Researcher: The target is a DUF5615 family PIN-like protein from Pseudomonadota. Its site is a loop and the helices on either side.

Target sequence: MKFFFDNNLPPALAKALHALSEPTGHSASHLRDMFPAAIPDAEWIDALASESGWSIVTHDKLNKGLEREALRRAGLIVFFLDRGWSNHSFWDKAHNLVRWCPRIIDQSGGMRGGAAFKVPYNFSGKGQFEQVIL

Starting nanobody: EVQLVESGGGQVETGGSLRLSCQASGSILDLDEVAWFRQRPGKEREFVATIMIESGGTTYGSSVKGRFTISRDNAKSTVYLQMNSLKPEDTAVYYCYAREGKVESWGQGTQVTVSS

Predicted starting complex, target first:
Amino acid sequence: MKFFFDNNLPPALAKALHALSEPTGHSASHLRDMFPAAIPDAEWIDALASESGWSIVTHDKLNKGLEREALRRAGLIVFFLDRGWSNHSFWDKAHNLVRWCPRIIDQSGGMRGGAAFKVPYNFSGKGQFEQVIL
Amino acid sequence: EVQLVESGGGQVETGGSLRLSCQASGSILDLDEVAWFRQRPGKEREFVATIMIESGGTTYGSSVKGRFTISRDNAKSTVYLQMNSLKPEDTAVYYCYAREGKVESWGQGTQVTVSS
Repeated sequence: MKFFFDNNLPPALAKALHALSEPTGHSASHLRDMFPAAIPDAEWIDALASESGWSIVTHDKLNKGLEREALRRAGLIVFFLDRGWSNHSFWDKAHNLVRWCPRIIDQSGGMRGGAAFKVPYNFSGKGQFEQVIL
Repeated sequence: EVQLVESGGGQVETGGSLRLSCQASGSILDLDEVAWFRQRPGKEREFVATIMIESGGTTYGSSVKGRFTISRDNAKSTVYLQMNSLKPEDTAVYYCYAREGKVESWGQGTQVTVSS
């Protein structure tokens, strides 16, 4: 599985997740490693949709307007980090995202067509996602 | 901030080819990325292609993938956009873009016109 992280998360975190995921056949890429910083969100969404195997990890503010329409057309699996991720330090976000990473990988492993999930900040129980409507 | 000068625009018939050039004032090896954007009549500026300078990785907008190729010549401090199988929808002003850290630079643009 190929995972894409947008500018809502730092590039260093995507690199760390890539290193952790690569031994099991998964990869992580950051927007800044693939697209110009000035790219509108709808356009990188459309570009990813033209390739197979991408799942998107982004902040829930993208579930609006033209960006929501682009995500819906893309038919990809999307993980929205909910509002609970705001106002945390880099290391706190890194800690929690590393904990969520295996569940995100497992969720994206099936061929189910487009789907969207909300990822709470705190990992509890077995790591439950809320599926959301685009 | 780097100075960017585009050239190679012009008129071409549907199915034709053009090669755009973007010459940078300093070494492109100092840049993080160089990209092409375009603005079609009455539309907002849209992404066309990018090259990441350190890795050499390239990425394309969905409307041009398979038809356009971005490349570079480090010795000439120049990035190219080879445009093949041109369509009337490719008619636009094409802008070169570069970034070094947080500093962004844009060229003034070159017109490409594709006639039916």

How do they meet?

Modeller: All structures and outcomes here are computed predictions, not experimental measurements. Numbering is sequential along each chain, without an antibody scheme. Several binder residues, including Ala35, Phe37, Phe47 and Tyr97, surround target Pro36, while CDR2 lies against target Met34 and Phe35.

Researcher: What does A35F+T59N+Y97H do, with one mutation in each CDR?

Modeller: It underperforms in silico, so the starting design remains the parent. No reliable pose emerges. Binder Ala35 and Tyr97 originally touch target Pro36, and binder Thr59 hydrogen-bonds to the target's Met34 backbone. Phenylalanine may crowd the proline, but the mutations' effects cannot be separated.

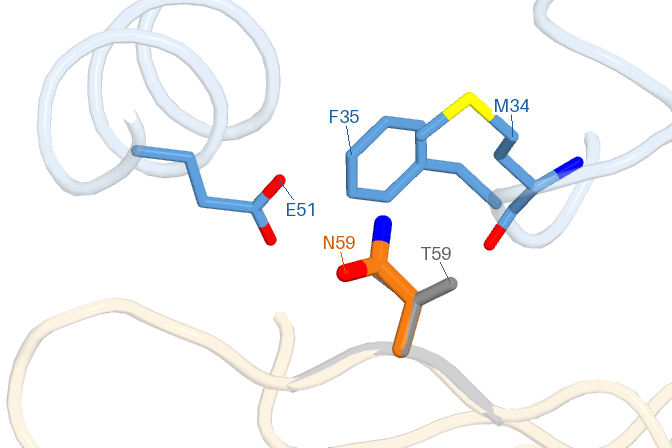
T59N overlaid on the parent's pose near target Met34, Phe35 and Glu51, with the old side chain gray, the new orange and target residues blue. Each close-up shows one of several predicted models, with close polar atoms joined by dashes; the text counts only contacts that most of the models share.

Researcher: And G57T, in CDR2?

Modeller: This candidate outperforms in silico and becomes the parent. Glycine has no lasting contact, whereas threonine grazes target Asp33. So light a touch explains little; threonine might also stiffen the loop.

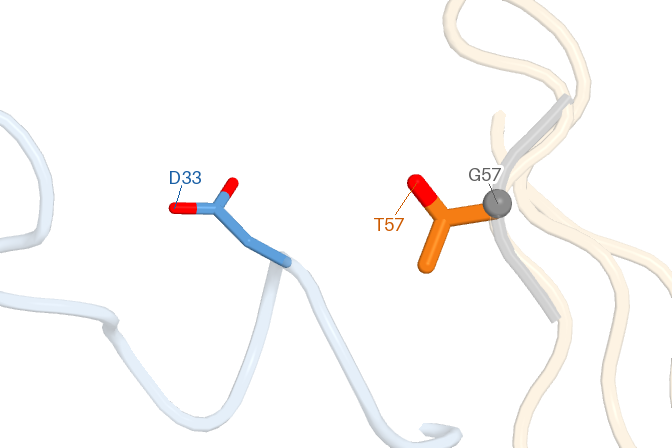
G57T beside target Asp33.

Researcher: How does E33Q+M52Q+T59L fare, across CDR1 and CDR2?

Modeller: It outperforms by a wide margin in silico, and all three mutations carry forward. The pose shifts. Binder Leu59 trades threonine's hydrogen bond for packing against target Met34, Phe35, Ala47, Leu48, Glu51 and Trp54, a largely hydrophobic patch that plausibly suits leucine. Binder Gln33 bonds to the target backbone at Met34, where glutamate used Ala37, and binder Gln52 lacks methionine's contact with target Phe35. No single mutation can take the credit.

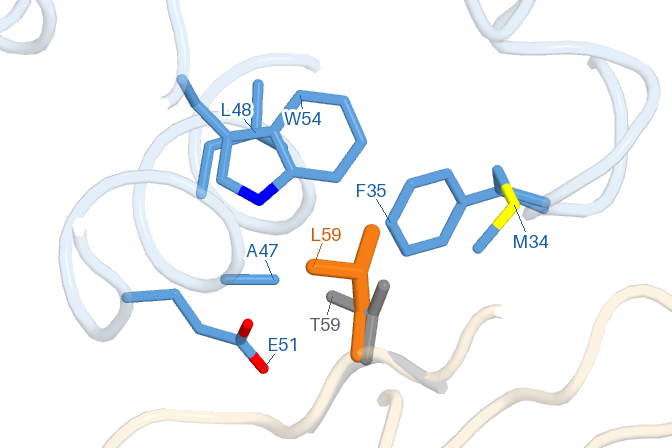
T59L among target Met34, Phe35, Leu48 and Trp54, with the old binder overlaid on the new pose.

Researcher: What about Y97W, in CDR3?

Modeller: In silico, it underperforms. Tryptophan still meets target Pro36, but binder Thr50 and Gln52 lose packing against target Met34, and binder Glu46 approaches the similarly charged target Glu43. The larger ring may nudge the interface out of register.

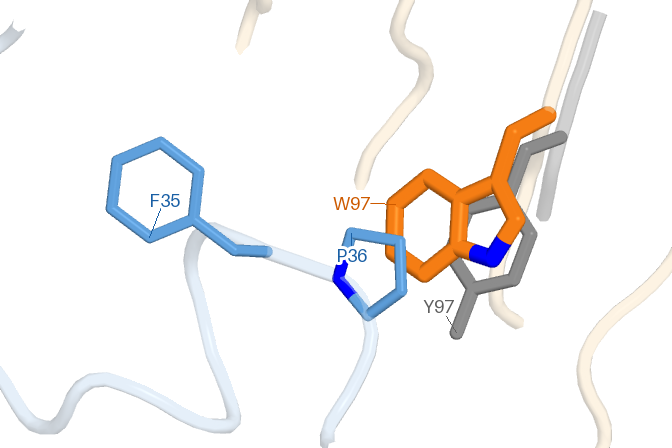
Y97W beside target Phe35 and Pro36.

Researcher: And D32N+L59E+Y97F, spanning the CDRs?

Modeller: That underperforms heavily in silico, with no dependable pose. In the parent, binder Asp32 brushes target Asp33, and binder Tyr97 rests on target Pro36. Putting a charge into the hydrophobic patch around binder Leu59 is a plausible cause, though not an isolated one.

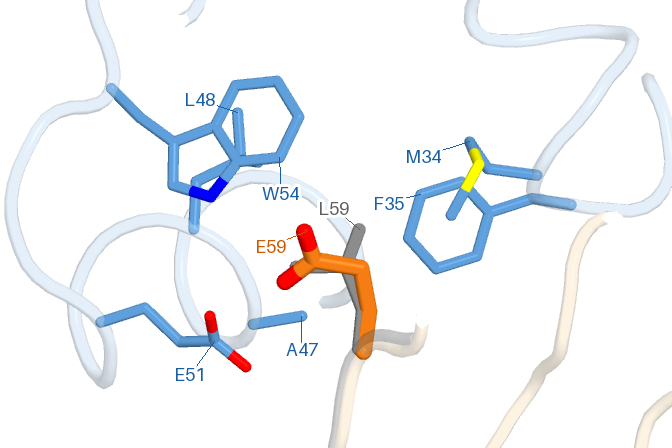
L59E overlaid on the parent's pose among target Met34, Phe35, Glu51 and Trp54.

Researcher: What comes of Q33I+Y97E, in CDR1 and CDR3?

Modeller: The pair underperforms in silico. Binder Ile33 lies against target Met34, Phe35 and Pro36, but its side chain cannot make glutamine's hydrogen bond. Binder Glu97 still touches target Pro36, offering a charge in place of a ring. Either change could be costly.

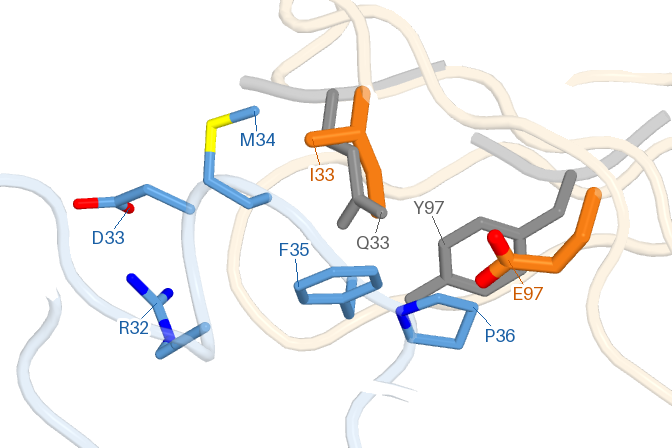
Q33I+Y97E along target Arg32 through Pro36.

Researcher: How about T58L, in CDR2?

Modeller: It underperforms the parent in silico. Both side chains only skim target Glu51, so the contacts do not explain why.

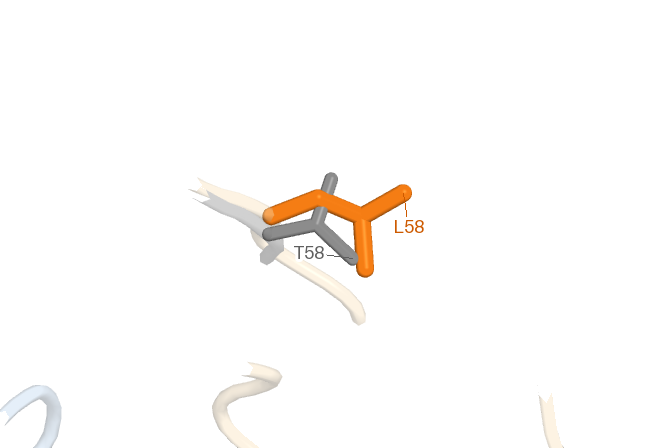
T58L, with no target residue near enough to draw.

Researcher: And D32Y+T57P+L59F, in CDR1 and CDR2?

Modeller: This candidate greatly underperforms in silico. Binder Tyr32 turns a faint contact with target Asp33 into a hydrogen bond. However, binder Pro57 loses threonine's current contacts with target Met34 and Trp54, and binder Phe59 keeps only Met34 and Phe35 of leucine's patch. The pose shifts, and hydrogen bonds to the target's Met34 backbone disappear. These losses probably outweigh the gain.

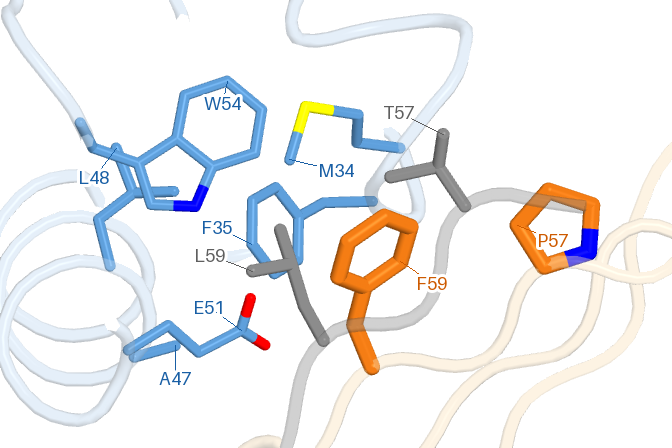
T57P+L59F near target Met34, Phe35, Leu48 and Trp54.

Researcher: What happens with K102D+E104V, both in CDR3?

Modeller: It outperforms in silico and is the new parent. Where lysine had no stable partner, binder Asp102 forms a salt bridge with target Arg32. Binder Val104 gives up glutamate's faint contacts with target Pro36 and Ala37, and binder Gln33 switches its hydrogen bond from the target's Met34 backbone to that of Arg32. Charge pairing may explain the gain, although valine could contribute.

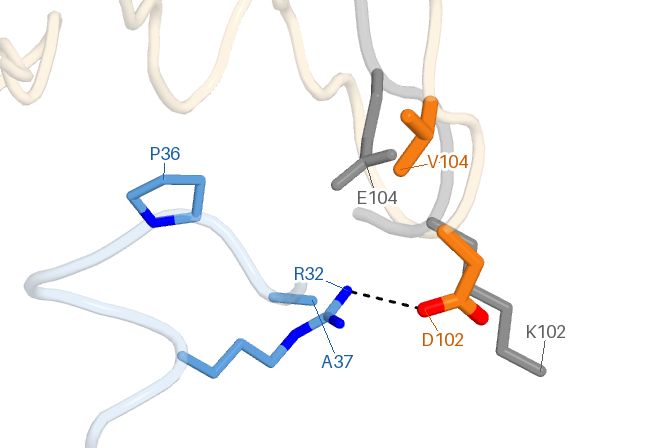
K102D+E104V with target Arg32, Pro36 and Ala37.

Researcher: And Q52V, in CDR2?

Modeller: Valine underperforms in silico. It preserves packing against target Met34 but loses glutamine's hydrogen bond to that residue's backbone, suggesting that the polar tip matters.

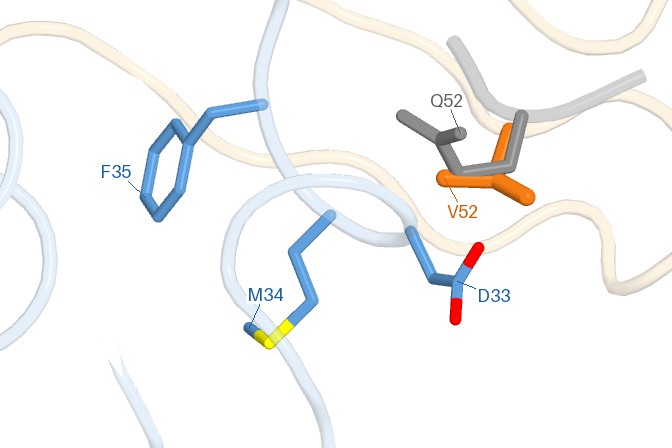
Q52V beside target Asp33, Met34 and Phe35.

Researcher: How does L59Y+Y97I do, in CDR2 and CDR3?

Modeller: In silico it underperforms severely. Binder Tyr59 retains leucine's current partners, target Met34, Phe35 and Glu51. Binder Ile97, though, loses both tyrosine's contact with target Pro36 and its bond to the target's Ala37 backbone. Binder Phe47 also lets go of target Phe35 and Glu43, so the disruption appears to spread.

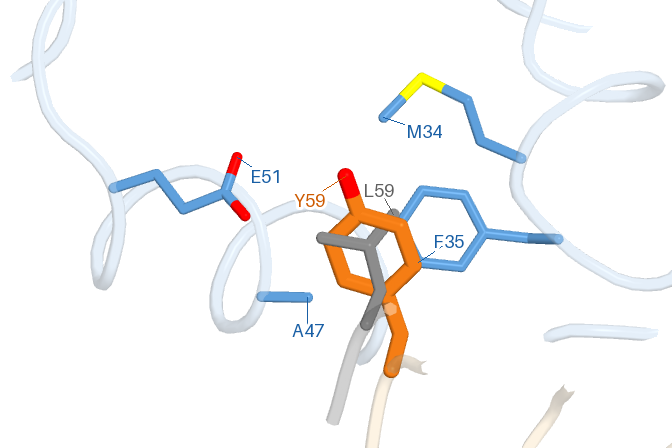
L59Y among target Met34, Phe35, Ala47 and Glu51.

Researcher: What about Q33M+T50L+R99D, one in each CDR?

Modeller: It underperforms by a large margin in silico and cannot be placed reliably. In the parent, binder Gln33 and Arg99 bond to the target's Arg32 backbone, and binder Thr50 touches target Pro36. Lost hydrogen bonds and crowding are both possible causes.

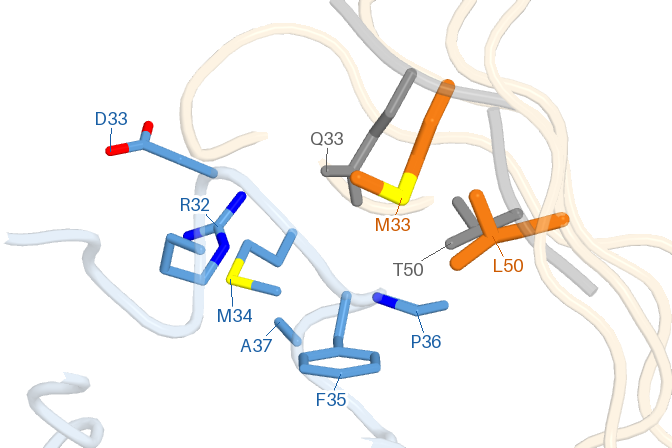
Q33M+T50L along target Arg32 through Ala37.

Researcher: And Y97D+R99S+D102Y, all in CDR3?

Modeller: The combination sharply underperforms in silico, leaving the pose uncertain. It replaces side chains that hold target Pro36, Ala37 and Arg32, including the salt bridge partner, probably removing several supports at once.

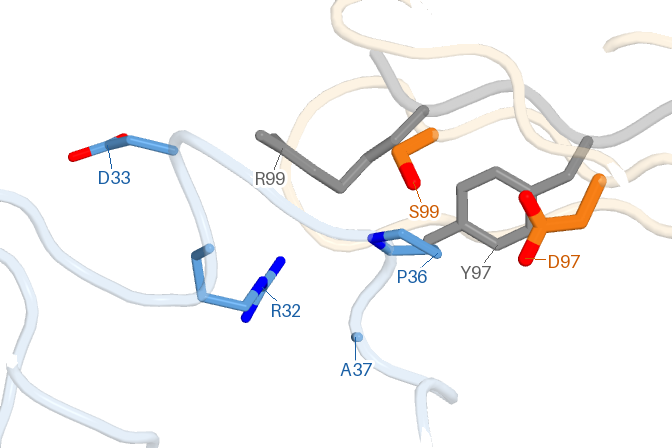
Y97D+R99S near target Arg32, Asp33, Pro36 and Ala37.

Researcher: What does Y97K do alone?

Modeller: Lysine strongly underperforms in silico, with no trustworthy pose. A flexible, charged chain seems a poor substitute for tyrosine, which offers target Pro36 a flat ring and the target's Ala37 backbone a hydrogen bond.

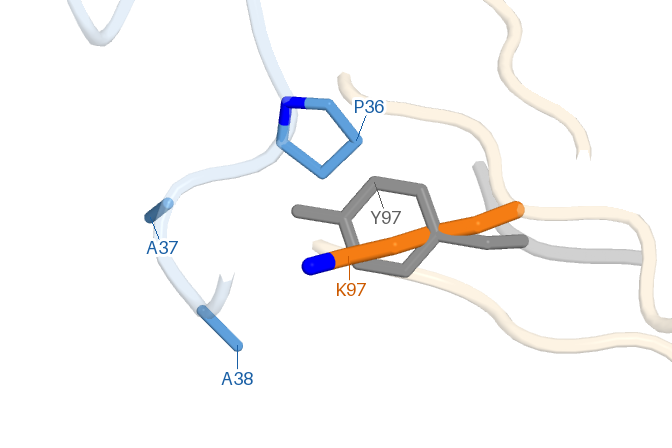
Y97K beside target Pro36, Ala37 and Ala38.

Researcher: And A35I+R99Y, in CDR1 and CDR3?

Modeller: This underperforms greatly in silico, and its placement is unresolved. Isoleucine may be too bulky where alanine meets target Pro36, while tyrosine may not reproduce arginine's bond to the target's Arg32 backbone.

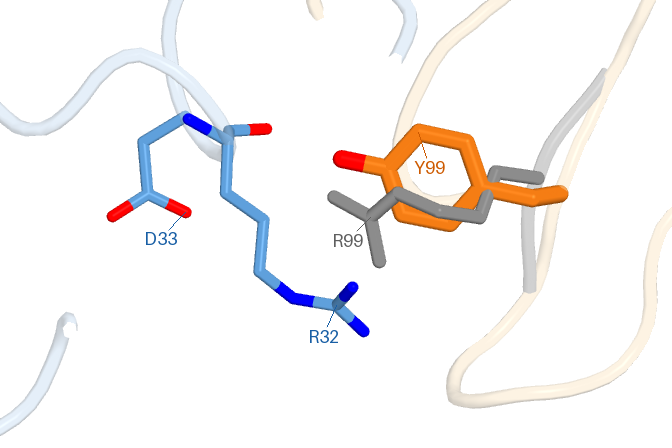
R99Y overlaid on the parent's pose near target Arg32 and Asp33.

Researcher: Which design is best overall?

Modeller: The one carrying E33Q+M52Q+G57T+T59L+K102D+E104V. It far outperforms the start in silico, and its interface is predicted with confidence.

Final sequence: EVQLVESGGGQVETGGSLRLSCQASGSILDLDQVAWFRQRPGKEREFVATIQIESGTTLYGSSVKGRFTISRDNAKSTVYLQMNSLKPEDTAVYYCYAREGDVVSWGQGTQVTVSS

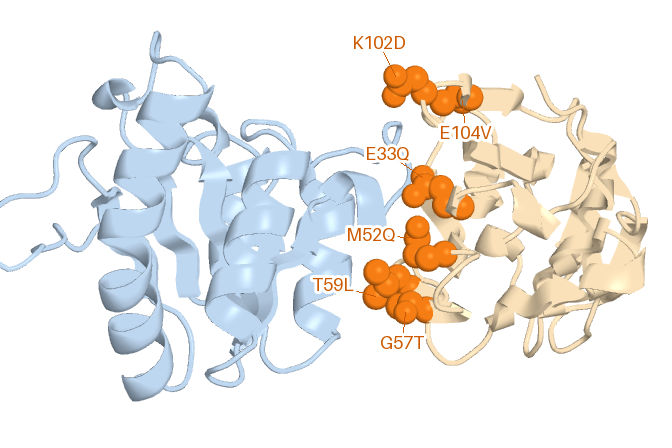
The final complex, with the target pale blue, the binder pale orange and side chains changed from the start as orange spheres.

Researcher: What does this target want from a binder?

Modeller: The predictions favor a snug seat for target Pro36: small Ala35 and Thr50 with aromatic Phe37, Phe47 and Tyr97 on the binder. They also favor binder Leu59 against target Met34 and Phe35, with threonine at binder position 57. Around this core, binder Gln33, Gln52 and Arg99 hydrogen-bond to the target backbone, while binder Asp102 and Lys65 pair with target Arg32 and Glu51, respectively.

On the binder, they argue against replacing Tyr97, removing the amide at 52 or placing leucine at 58. Bulk at 35, a charge or aromatic ring at 59 and loss of Arg99 also look unfavorable, though that evidence comes only from combined mutations.